Design review of an antibody Fv against SdpR

A bulky tryptophan stood out in the helical part of this site on the transcriptional repressor SdpR, a surface otherwise rich in glutamate and aspartate.

The target sequence was: MGDVFKALADPTRRAILDELTDRDGQTLFEICGRLIARHGLGSSRQAISQHLEVLAQAGLVETRRDGRYKFHYINTEPLEPIVERWLRTPDWNTPEKDTGGSGDQNEEGATT

The starting Fv was: VH: QVQLQESGPGLVKPSETLSLTCTVSGFFVSLSSYHWVRQAPGKGLEWLGVIEASGSTDYNTPFTSRLTISVDTSKNQFSLKLSSVTAADTAVYYCARQLKTYFLHWGQGTLVTVSS VL: EIVLTQSPDFQSVTPKEKVTITCRASQSIDGDLHWYQQKPDQSPKLLIKHASILQSGIPSRFSGSGSGTDFTLTINSLEAEDAATYYCQQNRQRPATFGQGTKLEIK

Here is the predicted structure of the unmutated complex.
Amino acid sequence: MGDVFKALADPTRRAILDELTDRDGQTLFEICGRLIARHGLGSSRQAISQHLEVLAQAGLVETRRDGRYKFHYINTEPLEPIVERWLRTPDWNTPEKDTGGSGDQNEEGATT
Amino acid sequence: QVQLQESGPGLVKPSETLSLTCTVSGFFVSLSSYHWVRQAPGKGLEWLGVIEASGSTDYNTPFTSRLTISVDTSKNQFSLKLSSVTAADTAVYYCARQLKTYFLHWGQGTLVTVSS
Amino acid sequence: EIVLTQSPDFQSVTPKEKVTITCRASQSIDGDLHWYQQKPDQSPKLLIKHASILQSGIPSRFSGSGSGTDFTLTINSLEAEDAATYYCQQNRQRPATFGQGTKLEIK
Repeated sequence: MGDVFKALADPTRRAILDELTDRDGQTLFEICGRLIARHGLGSSRQAISQHLEVLAQAGLVETRRDGRYKFHYINTEPLEPIVERWLRTPDWNTPEKDTGGSGDQNEEGATT
Repeated sequence: QVQLQESGPGLVKPSETLSLTCTVSGFFVSLSSYHWVRQAPGKGLEWLGVIEASGSTDYNTPFTSRLTISVDTSKNQFSLKLSSVTAADTAVYYCARQLKTYFLHWGQGTLVTVSS
Repeated sequence: EIVLTQSPDFQSVTPKEKVTITCRASQSIDGDLHWYQQKPDQSPKLLIKHASILQSGIPSRFSGSGSGTDFTLTINSLEAEDAATYYCQQNRQRPATFGQGTKLEIK
């Protein structure tokens, strides 16, 4: 399985994933056309095919064959560890120490 | 790893409310759609309903008057309440996590028996 | 509502045989048909997604095909551990629906 972080580092590969999120199950021809039309990316068919292979090796793209057509699908499963690892809510807050009995020791007021 | 586990009473009296909770670990309950599916003994799978990441619910038609699905984000749980139960509601109840259009993660299931 | 009809309901098979299970949808669901395996006293397990994409960790003897309304699950060279009930499922349109199931037993 290829490295998910390496696969995500390229802006064209991220645009491919954005397009598959918007419309899953596309052929190489459809992906290329939508990248031009919606992202202004005129990468060659060969370049996009190589990007799709990198994404597939990372598990982020899977393919379905229907007759002579090959349809590409986004697979978000390899992204889930990232969410769990760094988007899980840790205990950023301390236990409620300050609301439990604070007498207001007014400071120092600005008596200037 | 995402894991789901059902919990709740295994025995419910007729006409009472069946109440189950699914505890989600390894992902956020607020970031996916979560479903309840049941299976009567020896029978097939029956979809009950869903709570979406938005908090919106959608229930299978036979259950719209009796079923409530809710979420508790602070506990990372979602719950099922099915009112006015009869013996026909005896089943194994599963919670499941949707990815795209399929159910990728399933709880182990919990048998609920409706009996006097 | 989209009705999924499986065939056969039951099949007794010898190990190493090729097994074919079909699922027919009452209207087109394109490639949005998924297959599950359920062993006795276990929860369903995803085998095939989007008609033909094998889920990670599922043995390569399982394959799927089809589009539109007619779908097939194939087990090449059946193994004893494949004795289970198999379900097709769609969630392209709510309510989500399952086929009635196909039970495979080993002779």

Numbering is sequential along each chain, and residues without a chain label belong to the target. All structures and outcomes were computed predictions, and none was measured in a laboratory. Each step was compared with the working design, the best variant up to that point.

Step 1 put asparagine in place of heavy-chain Arg97, a CDR-H3 residue that formed a salt bridge with Glu80 on a target helix. The mutation was predicted to be strongly deleterious. The Fv could no longer be placed reliably, probably because a short, neutral amide lacked arginine's reach and charge.

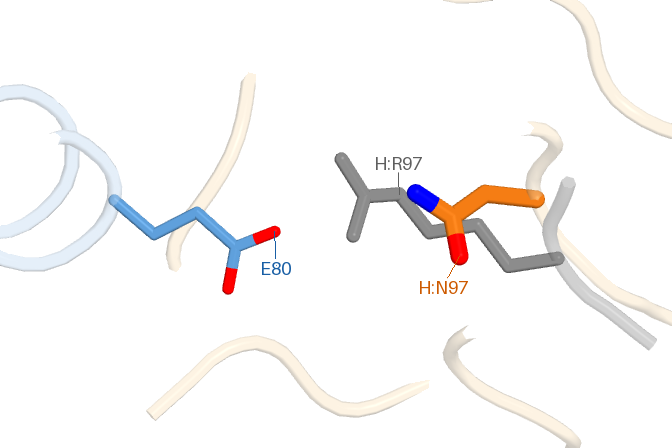
Asparagine (orange) in place of heavy-chain Arg97 (gray), with target Glu80 in blue. The close-ups each come from a single predicted structure, whose polar contacts are dashed; some don't hold up in repeat predictions, and the text doesn't count them.

Step 2 tried serine in place of the same heavy-chain Arg97, the partner of Glu80. This variant was predicted to bind more weakly. Its position on the target was uncertain, but a small hydroxyl was presumably a poor substitute for an ion pair.

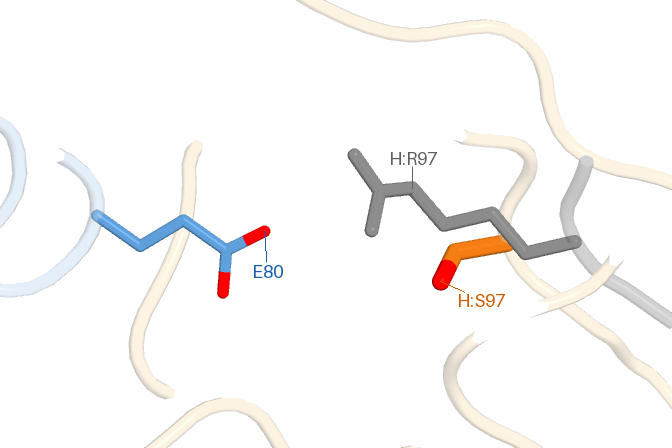
Serine in place of heavy-chain Arg97, with target Glu80.

Step 3 combined leucine in place of heavy-chain Phe28, tyrosine in place of heavy-chain Leu104 and glutamate in place of light-chain Lys49. The CDR-H1 phenylalanine had rested against Val83, Leu87 and Arg88, the CDR-H3 leucine had met Glu77, and the framework lysine had formed a salt bridge with Glu62. The modelled interface deteriorated sharply, leaving no dependable arrangement. Repulsion from Glu62 was plausible, although the mutations' effects could not be separated.

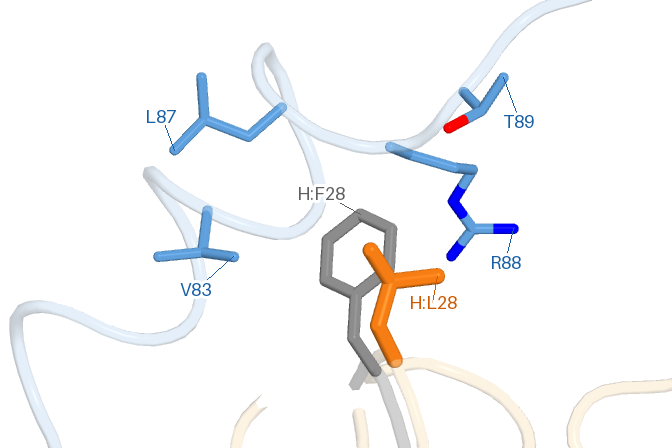
Leucine in place of heavy-chain Phe28, overlaid on the earlier pose with target Val83, Leu87, Arg88 and Thr89.

Step 4 introduced histidine in place of heavy-chain Arg97, opposite Glu80. The change was predicted to be deleterious, and no clear binding mode emerged. Histidine, shorter and mostly uncharged at neutral pH, probably could not sustain the salt bridge.

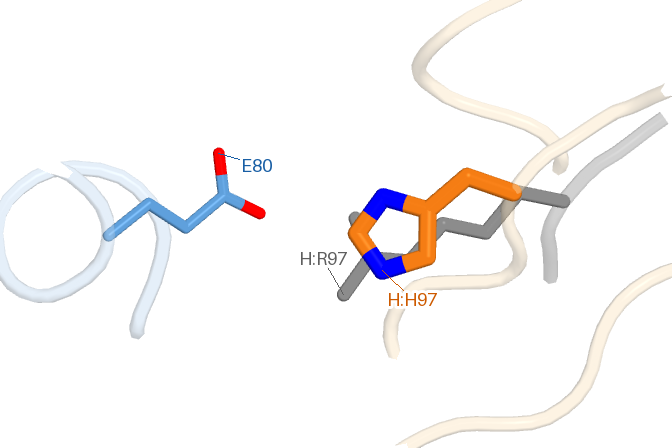
Histidine in place of heavy-chain Arg97, with target Glu80.

Step 5 put methionine in place of heavy-chain Phe27, which lay against Glu80 and Val83 from CDR-H1. In CDR-H3 it added phenylalanine in place of heavy-chain Tyr102 and alanine in place of heavy-chain His105, residues that had only grazed Asn75 and Glu80, respectively. The set was predicted to be neutral and was not kept. Methionine retained only Val83, the new CDR-H3 residues made no lasting contact, and heavy-chain Phe28 lost Val83. A new backbone hydrogen bond from heavy-chain Gln1 to Glu84 may have offset these losses.

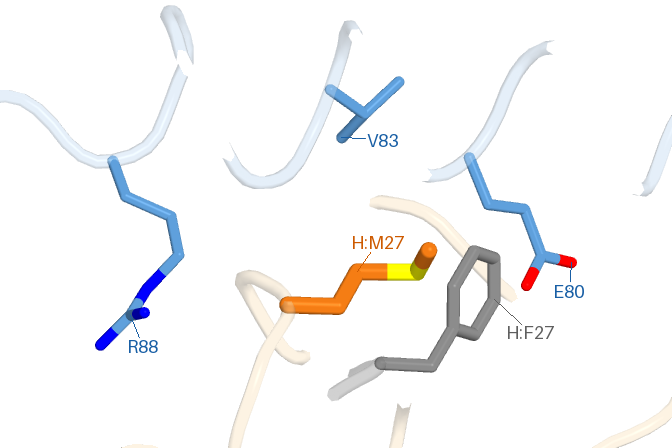
Methionine in place of heavy-chain Phe27, with target Glu80, Val83 and Arg88.

Step 6 brought glutamate in place of heavy-chain Phe28, phenylalanine in place of heavy-chain Leu99 and histidine in place of light-chain Gln55. The first position had covered Val83, Leu87 and Arg88, while the CDR-H3 leucine leaned on Glu77 and the CDR-L2 glutamine hydrogen-bonded to it. Predicted binding was much weaker, with no trustworthy pose to inspect. A charge beside nonpolar side chains or disruption around Glu77 could have contributed.

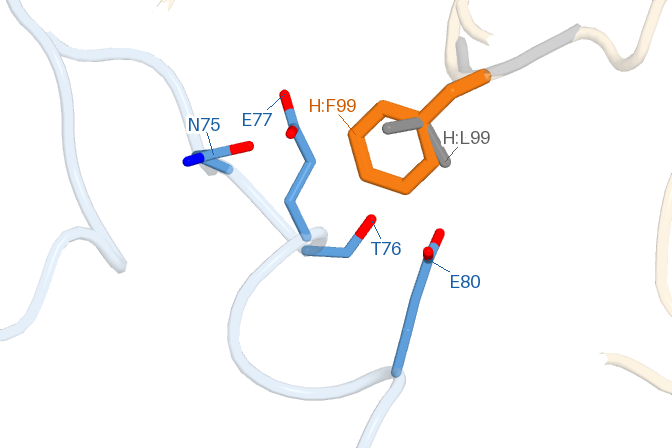
Phenylalanine in place of heavy-chain Leu99, overlaid on the earlier pose with target Asn75, Thr76, Glu77 and Glu80.

Step 7 put alanine in place of light-chain Gly31, a CDR-L1 residue that scarcely reached Arg64 on a target strand. The modelled interface improved, and this became the working design. Alanine settled against Arg64, suggesting that its methyl group filled a small gap.

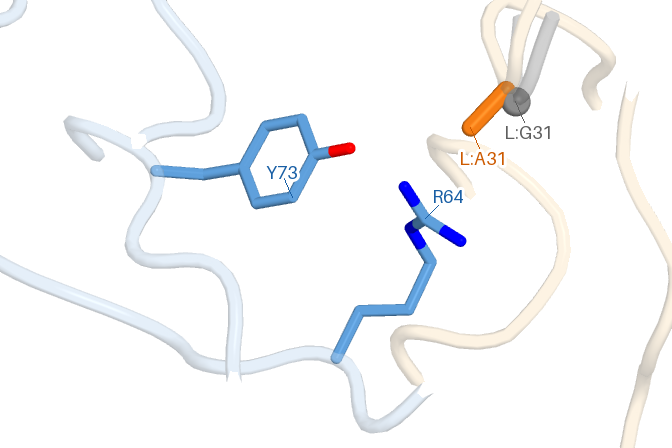
Alanine in place of light-chain Gly31, with target Arg64 and Tyr73.

Step 8 tested valine in place of heavy-chain Lys100, which extended from CDR-H3 to form a salt bridge with Asp24 and a hydrogen bond to the Ile74 backbone. The mutation was predicted to be neutral and was set aside. The pose shifted, and valine only brushed Asp24, Ile74 and Thr76. The lysine's bonds to these target loops apparently added little net benefit, or the shift compensated for them.

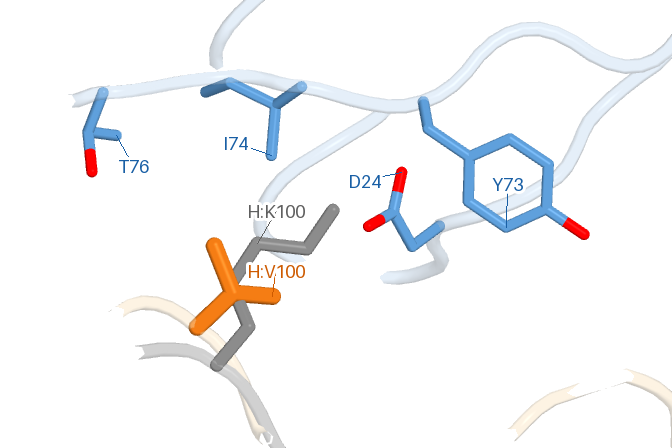
Valine in place of heavy-chain Lys100, with target Asp24, Tyr73, Ile74 and Thr76.

Step 9 repeated asparagine in place of heavy-chain Arg97, the salt-bridge partner of Glu80, now alongside light-chain Ala31. It was predicted to be deleterious. Asparagine held no consistent contact, and a hydrogen bond between light-chain Ser67 and Asp66 disappeared. Glu80 gained packing from heavy-chain Val2 and a hydrogen bond from heavy-chain His105, which seemingly could not replace the ion pair.

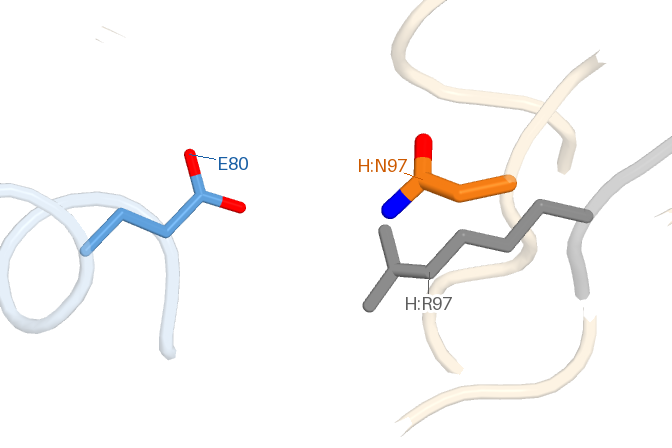
Asparagine in place of heavy-chain Arg97, shown with target Glu80.

Step 10 joined serine in place of heavy-chain Phe28, glutamine in place of heavy-chain Leu31 and leucine in place of light-chain Lys49. These replaced the ring against Val83, Leu87 and Arg88, a faint CDR-H1 contact with Val83, and the partner of Glu62. The modelled interface deteriorated greatly, and the complex had no well-defined geometry. Loss of the salt bridge was a likely contributor, though reduced nonpolar contact may also have mattered.

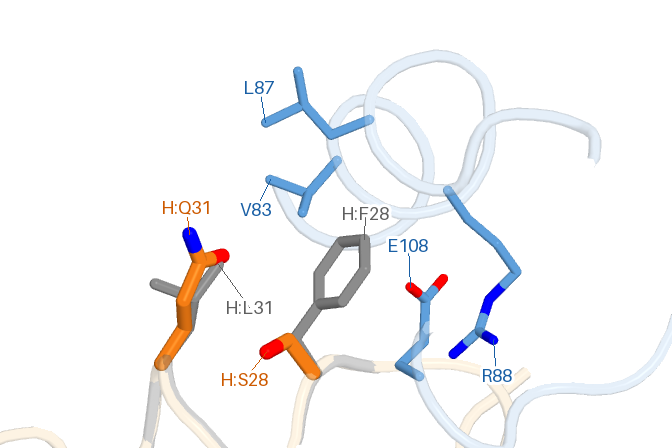
Serine in place of heavy-chain Phe28 and glutamine in place of heavy-chain Leu31, overlaid on the earlier pose with target Val83, Leu87, Arg88 and Glu108.

Step 11 used glutamate in place of heavy-chain Gly26, threonine in place of light-chain Lys49 and methionine in place of light-chain Ile53. The CDR-H1 glycine had skimmed Glu84 and Arg88, the lysine had paired with Glu62, and the CDR-L2 isoleucine had lain across Glu62, Thr63, Arg64 and Tyr73. The variant was predicted to bind more weakly. Methionine kept the same neighbours, but threonine found no stable partner and the new glutamate sat near the like charge of Glu84. Either electrostatic change could have explained the decline.

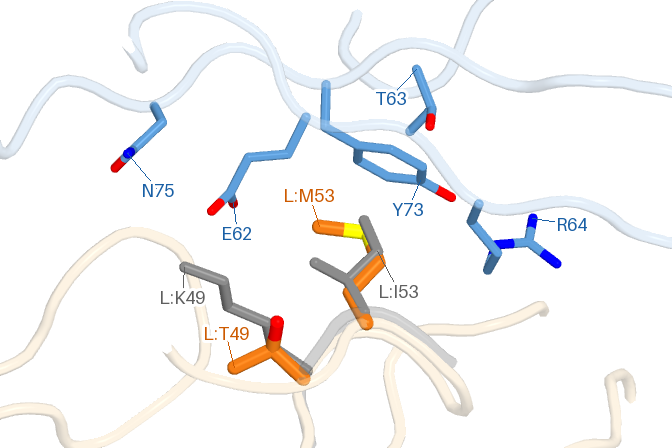
Methionine in place of light-chain Ile53 and threonine in place of light-chain Lys49, with target Glu62, Thr63, Arg64 and Tyr73.

Step 12 put glutamate in place of light-chain Ala31, which sat against Arg64. The modelled interface deteriorated. Glutamate touched both Arg64 and Tyr73 and hydrogen-bonded to the tyrosine, but light-chain Ser67 lost its bond to Asp66. That loss, or the cost of bringing an acid to an acidic surface, may have outweighed the added contacts.

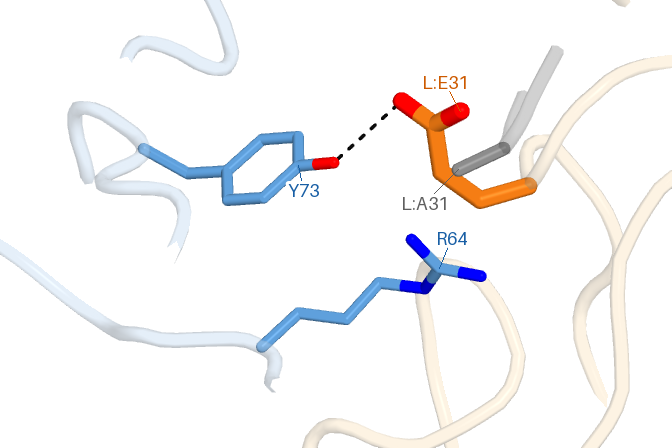
Glutamate in place of light-chain Ala31, with target Arg64 and Tyr73.

Step 13 made a single mutation, glutamine in place of light-chain Lys49, which had bridged to Glu62. It was predicted to be severely deleterious, and the Fv found no convincing placement. Since glutamine could still donate hydrogen bonds, the positive charge was probably what mattered, consistent with the losses in every combination that removed this lysine.

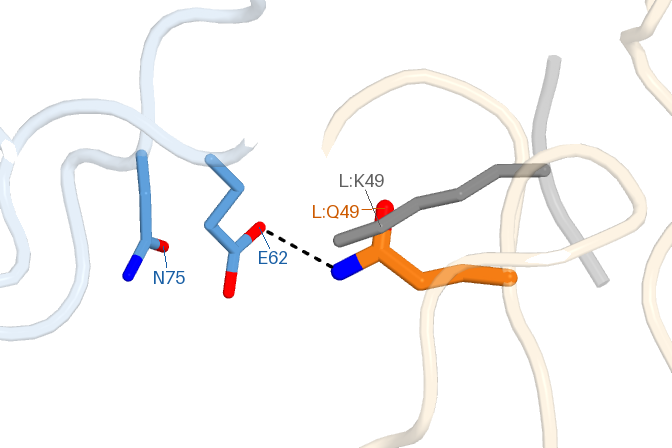
Glutamine in place of light-chain Lys49, with target Glu62 and Asn75.

Step 14 combined glutamine in place of heavy-chain Gly26, asparagine in place of heavy-chain Lys100 and alanine in place of light-chain Ser52. The glycine had lightly touched Glu84 and Arg88, the lysine had bonded to Asp24 and the Ile74 backbone, and the CDR-L2 serine had abutted Arg64. Together they were predicted to be beneficial, and all entered the working design. Glutamine's contacts stayed marginal, asparagine hydrogen-bonded to Asp24, and alanine remained against Arg64. These contacts did not clearly explain the gain, and no single mutation could be credited.

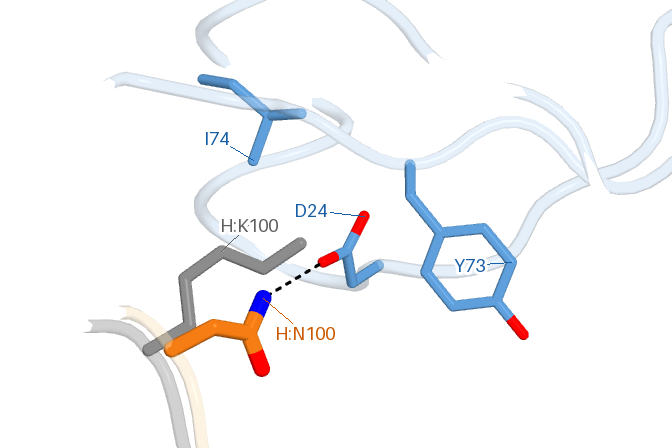
Asparagine in place of heavy-chain Lys100, with target Asp24, Tyr73 and Ile74.

Step 15 put proline in place of heavy-chain Phe28, the neighbour of Val83, Leu87 and Arg88. The variant was predicted to bind more tightly and was kept. Proline preserved the Val83 contact and exchanged the others for Trp92. Its ring may have suited the flat tryptophan face while also stiffening CDR-H1.

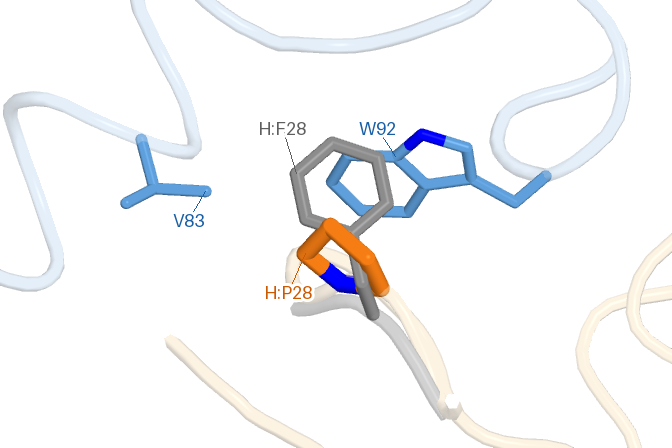
Proline in place of heavy-chain Phe28, with the old binder overlaid on the new pose beside target Val83 and Trp92.

That variant was the best overall, carrying heavy-chain Gln26, Pro28 and Asn100 with light-chain Ala31 and Ala52. It was predicted to bind far more tightly than the start, although confidence in its interface was only moderate. In this model, heavy-chain Gln26 rested against Glu84, and heavy-chain Asn76 in the framework also met Trp92.

Its sequence was: VH: QVQLQESGPGLVKPSETLSLTCTVSQFPVSLSSYHWVRQAPGKGLEWLGVIEASGSTDYNTPFTSRLTISVDTSKNQFSLKLSSVTAADTAVYYCARQLNTYFLHWGQGTLVTVSS VL: EIVLTQSPDFQSVTPKEKVTITCRASQSIDADLHWYQQKPDQSPKLLIKHAAILQSGIPSRFSGSGSGTDFTLTINSLEAEDAATYYCQQNRQRPATFGQGTKLEIK

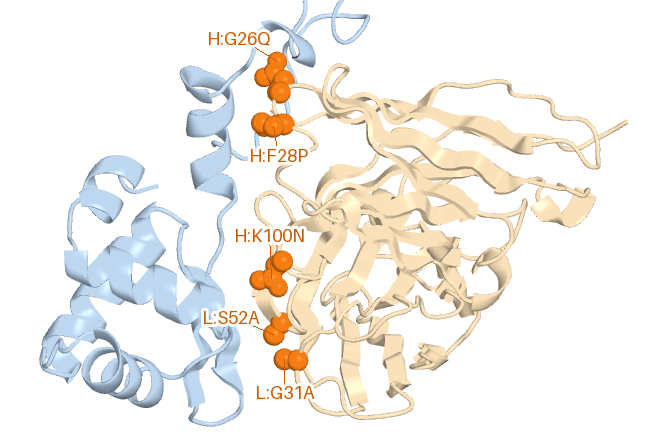
The whole final complex, with the target pale blue, the binder pale orange and side chains that differ from the start as orange spheres.

Above all, the predictions favored two long, positive side chains: heavy-chain Arg97 against Glu80 and light-chain Lys49 against Glu62. Charge appeared optional opposite Asp24, where heavy-chain Asn100 served. Compact residues were favored for packing, namely heavy-chain Pro28 on Val83 and Trp92 and light-chain Ala31 on Arg64. Nonpolar or aromatic contacts also persisted from heavy-chain Phe27 on Glu80 and Val83, heavy-chain Leu99 and Leu104 on Glu77, and light-chain His50 and Ile53 around Tyr73, though none was tested alone. The predictions argued against neutralizing either anchoring charge, against glutamate at light-chain position 31 and, less certainly, against adding acids near Glu84 or Val83.